Client: The target is a nucleotidyltransferase domain from Coriobacteriia, with this sequence: MNHLRLIDILDSNLELFSQFDHVYLFGSALSASGLSAGSDIDLLLLYSKYSDQLVSGCEQISQKLGNETGRVVDLTVLGIDEERHVGFLDRISPHYRKIK

The starting nanobody is: QVQLVESGGGLVQAGDSLRLSCAASGRLFPFDRIGWFRQALGKEREFVAVIRWSNGNTYYTDSVKGRFTISRDNAKNTVYLQMNSLKPEDTAVYYCARGKSYGRSGYPNELLYIYWGQGTQVTVSS

Where does it sit?

Consultant: Across a surface of strands, helices and loops. Numbering each chain sequentially, the nanobody's CDR3 loop forms backbone hydrogen bonds with target Leu75 and Val77, while CDR1 covers target Tyr50 and Val55. All structures and binding effects here are computed, and none has been checked by experiment.

Client: What happens to the nanobody with Y102S and Y113E?

Consultant: Predicted binding is weaker, so the starting design remains the current lead. Binder Tyr102 lies against target Cys58, Glu59, Ser62 and Leu75, while binder Tyr113 only grazes target Arg91. The mutant cannot be placed reliably. Losing the ring at 102 is a plausible cause, but the mutations aren't separated.

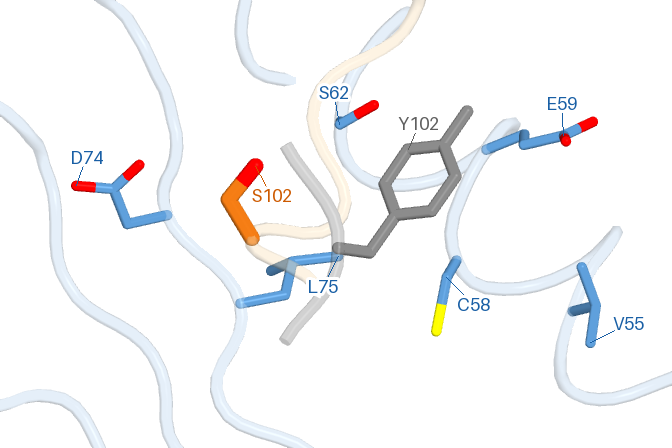
Y102S beside target Cys58, Glu59 and Leu75, with the old side chain gray, the new one orange and target residues blue. These views use one predicted model apiece and draw its polar contacts as dashes; the text follows the consensus of the predictions, so the two can differ.

Client: What about N109R?

Consultant: Predicted affinity rises, and this mutant becomes the current lead. In CDR3, Asn109 has no lasting target contact, whereas arginine forms salt bridges with target Asp42 and Asp74. Its length and positive charge seem to suit this acidic patch.

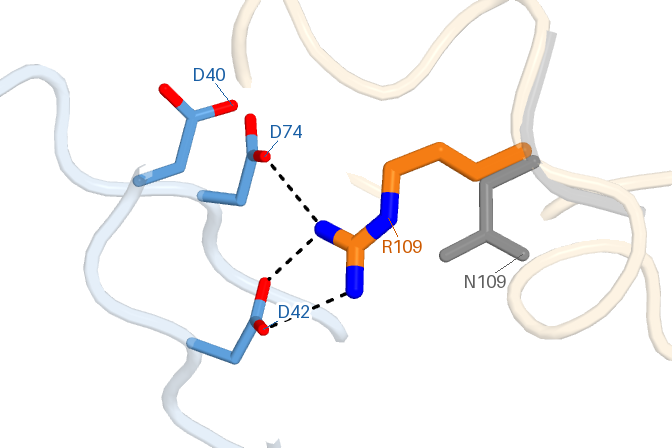
N109R with target Asp40, Asp42 and Asp74.

Client: And N55D with S101V?

Consultant: The pair is predicted to strengthen binding, and both carry forward. Binder position 55, in CDR2, makes no persistent contact either way. In CDR3, Ser101 skims target Leu75 and Thr76, while valine rests against target Asp74. Valine favors extended backbones, which might help beside a target strand. Other contacts shift too, including a new salt bridge from binder Arg104 to target Glu59, so the credit is uncertain.

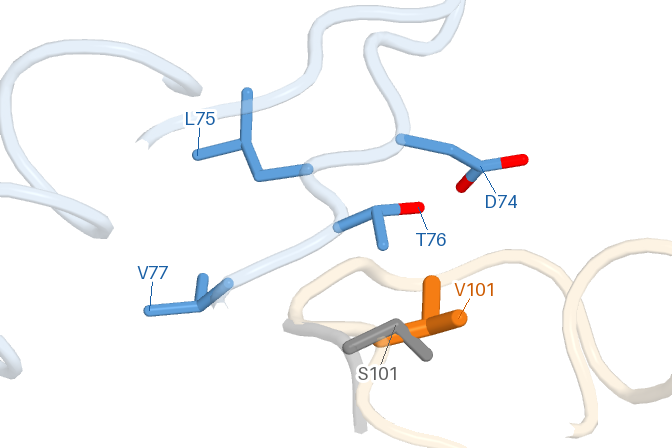
S101V with target Asp74, Leu75 and Thr76.

Client: How do Y102W, L111V, L112M and I114T fare together?

Consultant: Predicted affinity falls, and they are dropped. Tryptophan keeps the contacts of binder Tyr102 and adds target Val55. Valine at 111 loses leucine's packing against target Arg91 and Ile92, methionine at 112 trades target Phe26 for Asp74, and threonine at 114 brings a polar group to target Val86 and Phe88. Poorer hydrophobic coverage may be the combined cost.

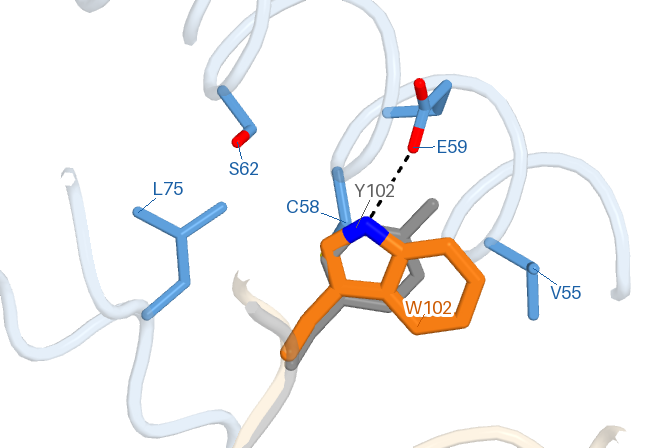
Y102W with target Val55, Cys58, Glu59 and Leu75.

Client: What about L28I, D32S, K100H and R104K?

Consultant: Predicted binding is stronger, and all four join the current lead. CDR1 positions 28 and 32 have no stable contacts before or after. Binder His100 keeps lysine's backbone bond to target Val77 and contact with Leu78, but loses the salt bridge to target Glu82. Binder Lys104 gives up arginine's bridge to target Glu59. Meanwhile, binder Ile114 shifts from target Val86 to Leu78. These contacts don't readily explain the gain.

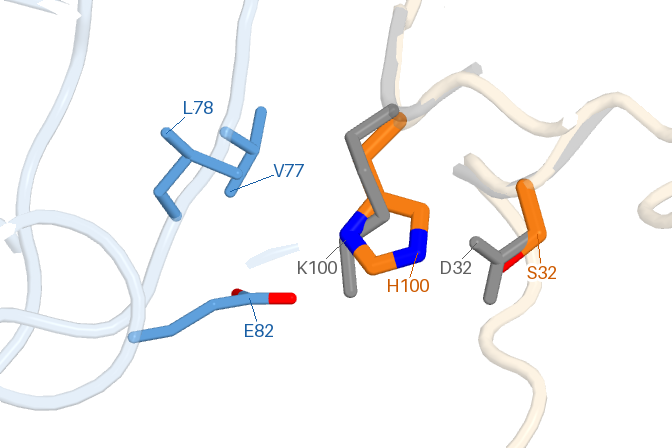
K100H and D32S with target Val77, Leu78 and Glu82.

Client: What does I114K do?

Consultant: It is predicted to weaken binding greatly, so isoleucine stays. Binder Ile114 nestles against target Leu78 and Phe88, and with lysine no dependable binding arrangement emerges. Burying a charge among those nonpolar side chains is probably costly.

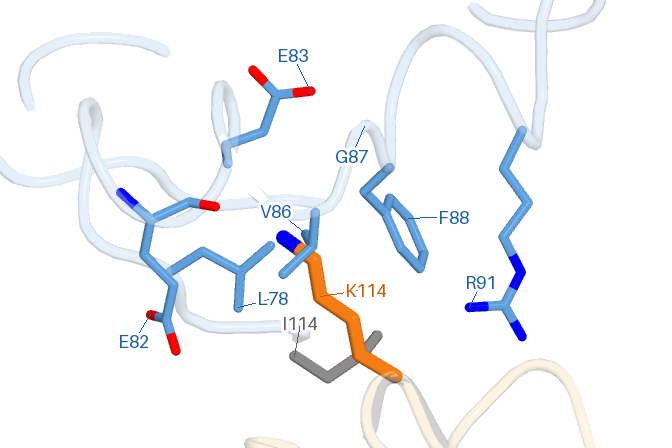
I114K overlaid on the current lead's pose, near target Leu78, Val86 and Phe88.

Client: And H100V?

Consultant: Predicted affinity falls sharply, and histidine is retained. Valine preserves the backbone bond to target Val77 and touches both Val77 and Leu78, so the local contacts don't explain it. Elsewhere, hydrogen bonds from binder Tyr102 to target Glu59 and binder Tyr113 to target Arg91 disappear, suggesting that the loop settles differently.

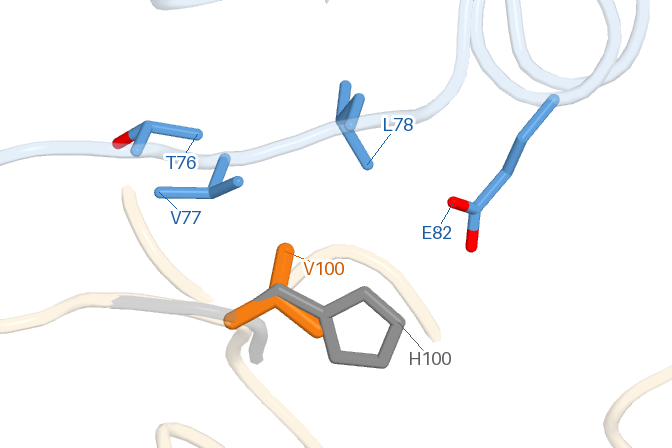
H100V with target Val77, Leu78 and Glu82.

Client: What comes of Y102I, G103R, S105T and G106F?

Consultant: Predicted binding is far weaker, leaving the current lead unchanged. Binder Arg103 gains salt bridges to target Asp40 and Asp74, but threonine at 105 loses serine's hydrogen bonds to those same residues. Isoleucine at 102 loses target Glu59 and Ser62, and phenylalanine at 106 finds no steady partner. Replacing both glycines may also restrict the loop's shape.

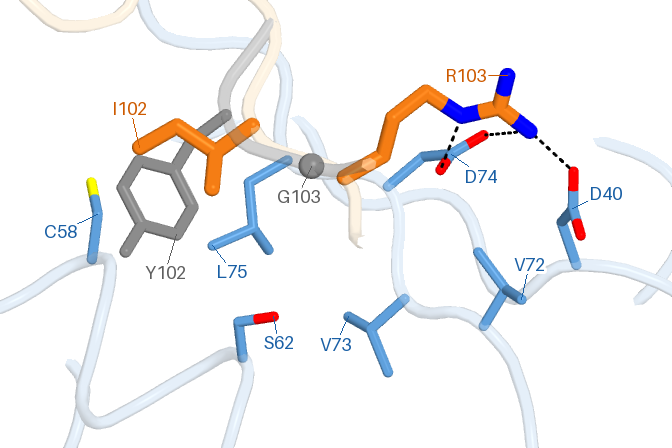
Y102I and G103R with target Asp40, Cys58, Asp74 and Leu75.

Client: How about Y102H?

Consultant: Predicted affinity is about the same, and tyrosine stays. Histidine retains contact with target Cys58, Glu59 and Leu75, including the backbone bond to Leu75, but loses target Ser62 and the hydrogen bond to Glu59. An aromatic ring may therefore matter more than tyrosine's hydroxyl.

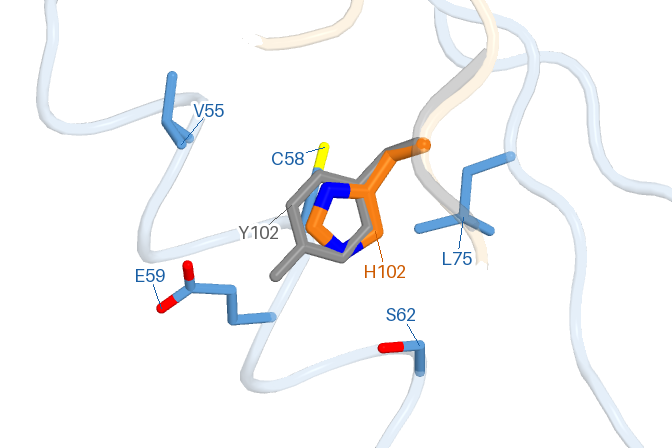
Y102H with target Cys58, Glu59, Ser62 and Leu75.

Client: And F29P with R109F?

Consultant: Together they are predicted to weaken binding substantially, and neither is kept. In CDR1, Phe29 leans on target Tyr50, which proline only brushes. Phenylalanine at 109 cannot replace arginine's salt bridge to target Asp42. Either loss could contribute.

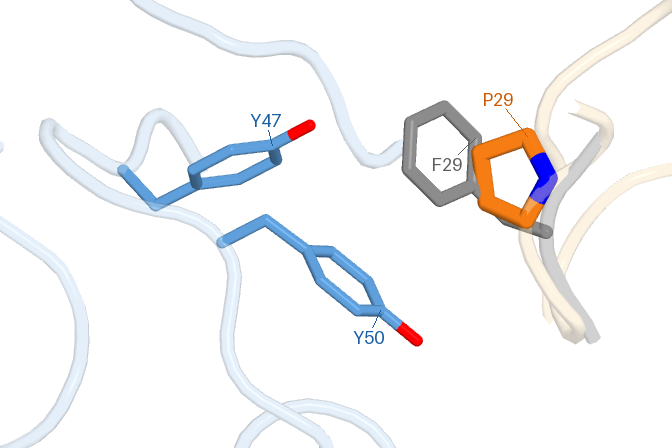
F29P with target Tyr47 and Tyr50.

Client: What about F31I and L111W?

Consultant: Predicted affinity falls steeply, so the current lead stands. Isoleucine at 31 keeps target Val55 and Val77 but loses phenylalanine's contact with Tyr50. Tryptophan at 111 retains the backbone bond to target Arg91, yet lies against target Phe26 instead of Arg91 and Ile92. Both replacements are hydrophobic, which suggests that shape matters too.

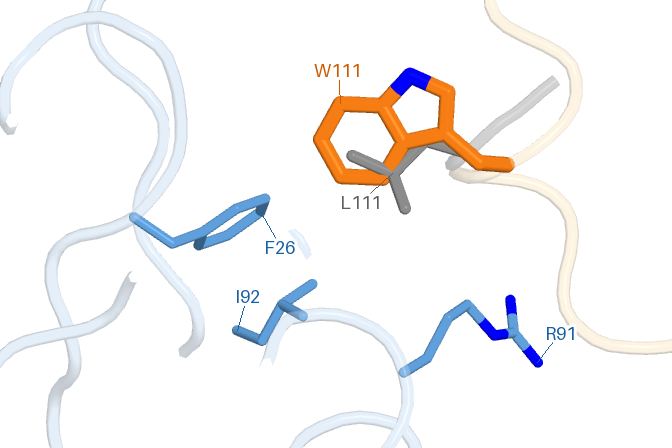
L111W with target Phe26, Arg91 and Ile92.

Client: How does the mutant with Y102G, G103P, G106E and L112F do?

Consultant: Its predicted binding is much weaker, and it is set aside. It has no reliable placement, so new contacts are unknown. The mutations remove the ring at 102, stiffen the backbone at 103, add negative charge near target Asp40 and Asp74, and enlarge the residue touching target Phe26. Any of these might disturb the fit.

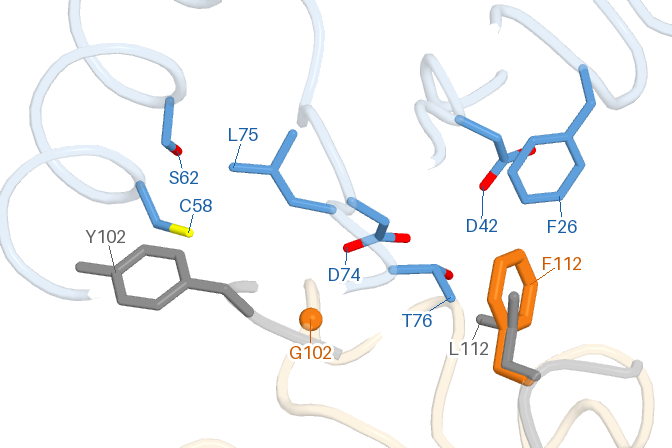
Y102G and L112F overlaid on the current lead's pose, near target Phe26, Cys58 and Leu75.

Client: And G99A with I114L?

Consultant: Predicted binding is essentially unchanged, and neither is adopted. Binder position 99 has no lasting contact in either form. Leucine at 114 covers target Leu78 and Phe88 as isoleucine does, and binder Leu112 now also reaches Phe88. This patch appears to accept a similar hydrophobic side chain.

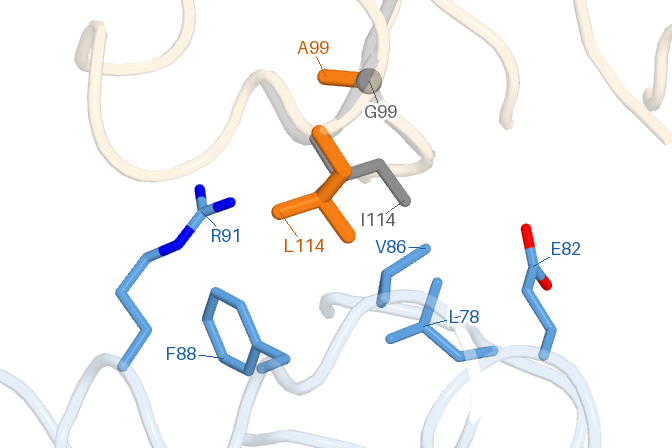
I114L and G99A with target Leu78, Val86 and Phe88.

Client: What does Y102K give?

Consultant: A large fall in predicted affinity, so it is not kept. Lysine makes a salt bridge with target Glu59 and holds the backbone bond to Leu75, but loses target Cys58 and Ser62. Binder Phe31 also leaves target Tyr50. Charge pairing apparently cannot make up for the ring's broad contact.

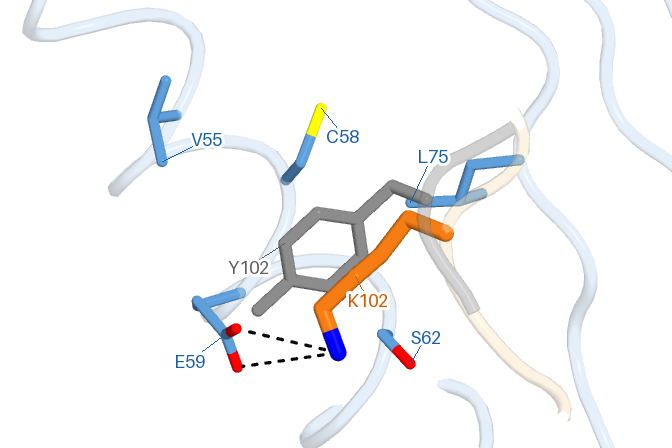
Y102K with target Cys58, Glu59, Ser62 and Leu75.

Client: And Y102I alone?

Consultant: Predicted binding is weaker, and tyrosine remains. Isoleucine keeps target Cys58 and the backbone bond to Leu75, but loses the packing against target Glu59, Ser62 and Leu75. A short, branched side chain probably cannot span the surface a flat ring covers.

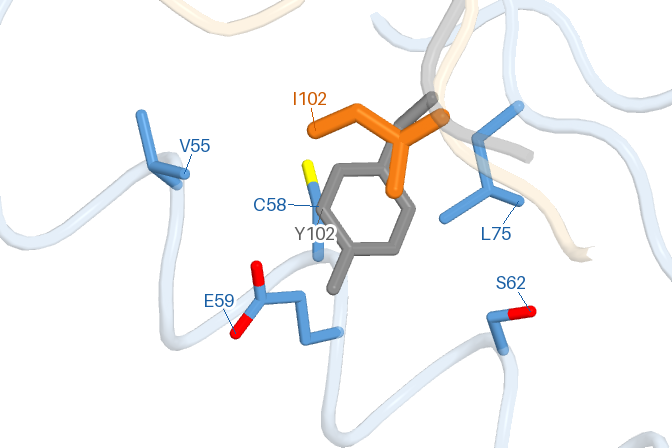
Y102I with target Cys58, Glu59, Ser62 and Leu75.

Client: What about Y115L?

Consultant: That mutation is predicted to weaken binding severely and is discarded. In CDR3, Tyr115 hydrogen-bonds to target Glu82 and rests against Glu82 and Val86. Leucine sustains none of this, probably because it lacks both the reach and the hydroxyl.

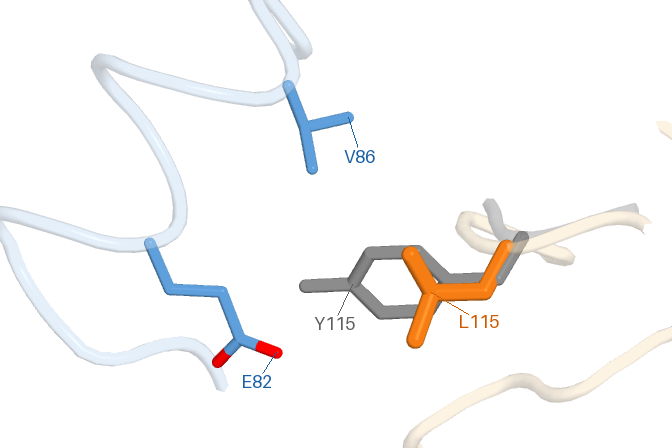
Y115L with target Glu82 and Val86.

Client: And R109Q with Y115M?

Consultant: Predicted affinity falls, so the current lead holds. Glutamine loses the salt bridge to target Asp42, and methionine loses tyrosine's contacts with target Glu82 and Val86. The fall is smaller than with Y115L alone. Binder Leu112 and Ile114 gain contacts with target Phe88 and Val86, respectively, which might cushion it.

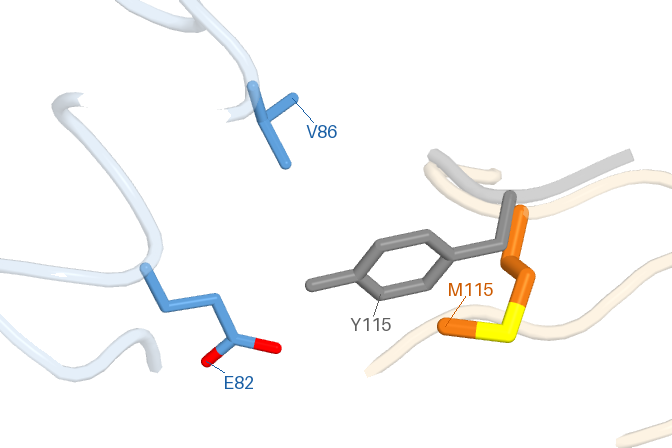
Y115M with target Glu82 and Val86.

Client: Which design is best overall?

Consultant: The one carrying L28I, D32S, N55D, K100H, S101V, R104K and N109R. Its predicted binding is far stronger than the starting nanobody's, and its interface is modeled with confidence. Its sequence is: QVQLVESGGGLVQAGDSLRLSCAASGRIFPFSRIGWFRQALGKEREFVAVIRWSDGNTYYTDSVKGRFTISRDNAKNTVYLQMNSLKPEDTAVYYCARGHVYGKSGYPRELLYIYWGQGTQVTVSS

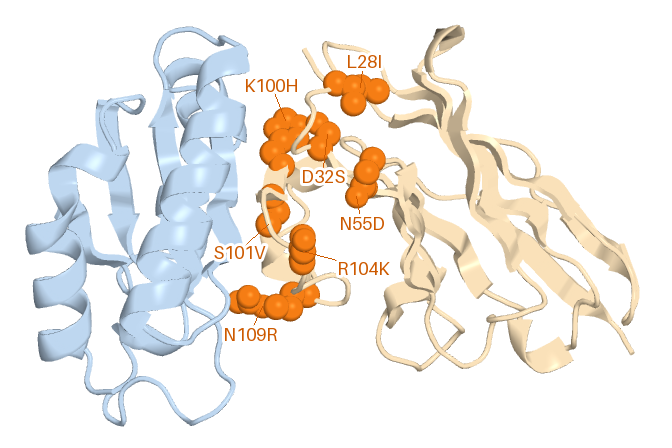
The whole final complex, with the target pale blue, the binder pale orange and side chains that differ from the start as orange spheres.

Client: So what does this target want from a binder?

Consultant: The predictions favor a CDR3 whose backbone pairs with target Leu75 and Val77, with histidine rather than valine at binder position 100. At 102, they favor a tyrosine or histidine ring spanning target Cys58, Glu59 and Leu75. The target's acidic patch of Asp40, Asp42 and Asp74 suits binder Arg109 and Ser105. Binder position 114 calls for isoleucine or leucine against target Leu78 and Phe88, and 115 for a tyrosine reaching target Glu82.

Binder Phe29 and Phe31 cover target Tyr50, while binder Leu111 and Leu112 meet target Ile92 and Phe26, though support for these, as for Ser105, comes only from combined mutations. The predictions argue against lysine at 114, nonaromatic replacements at 102 or 115, and giving up a well-fitted ring to gain a salt bridge.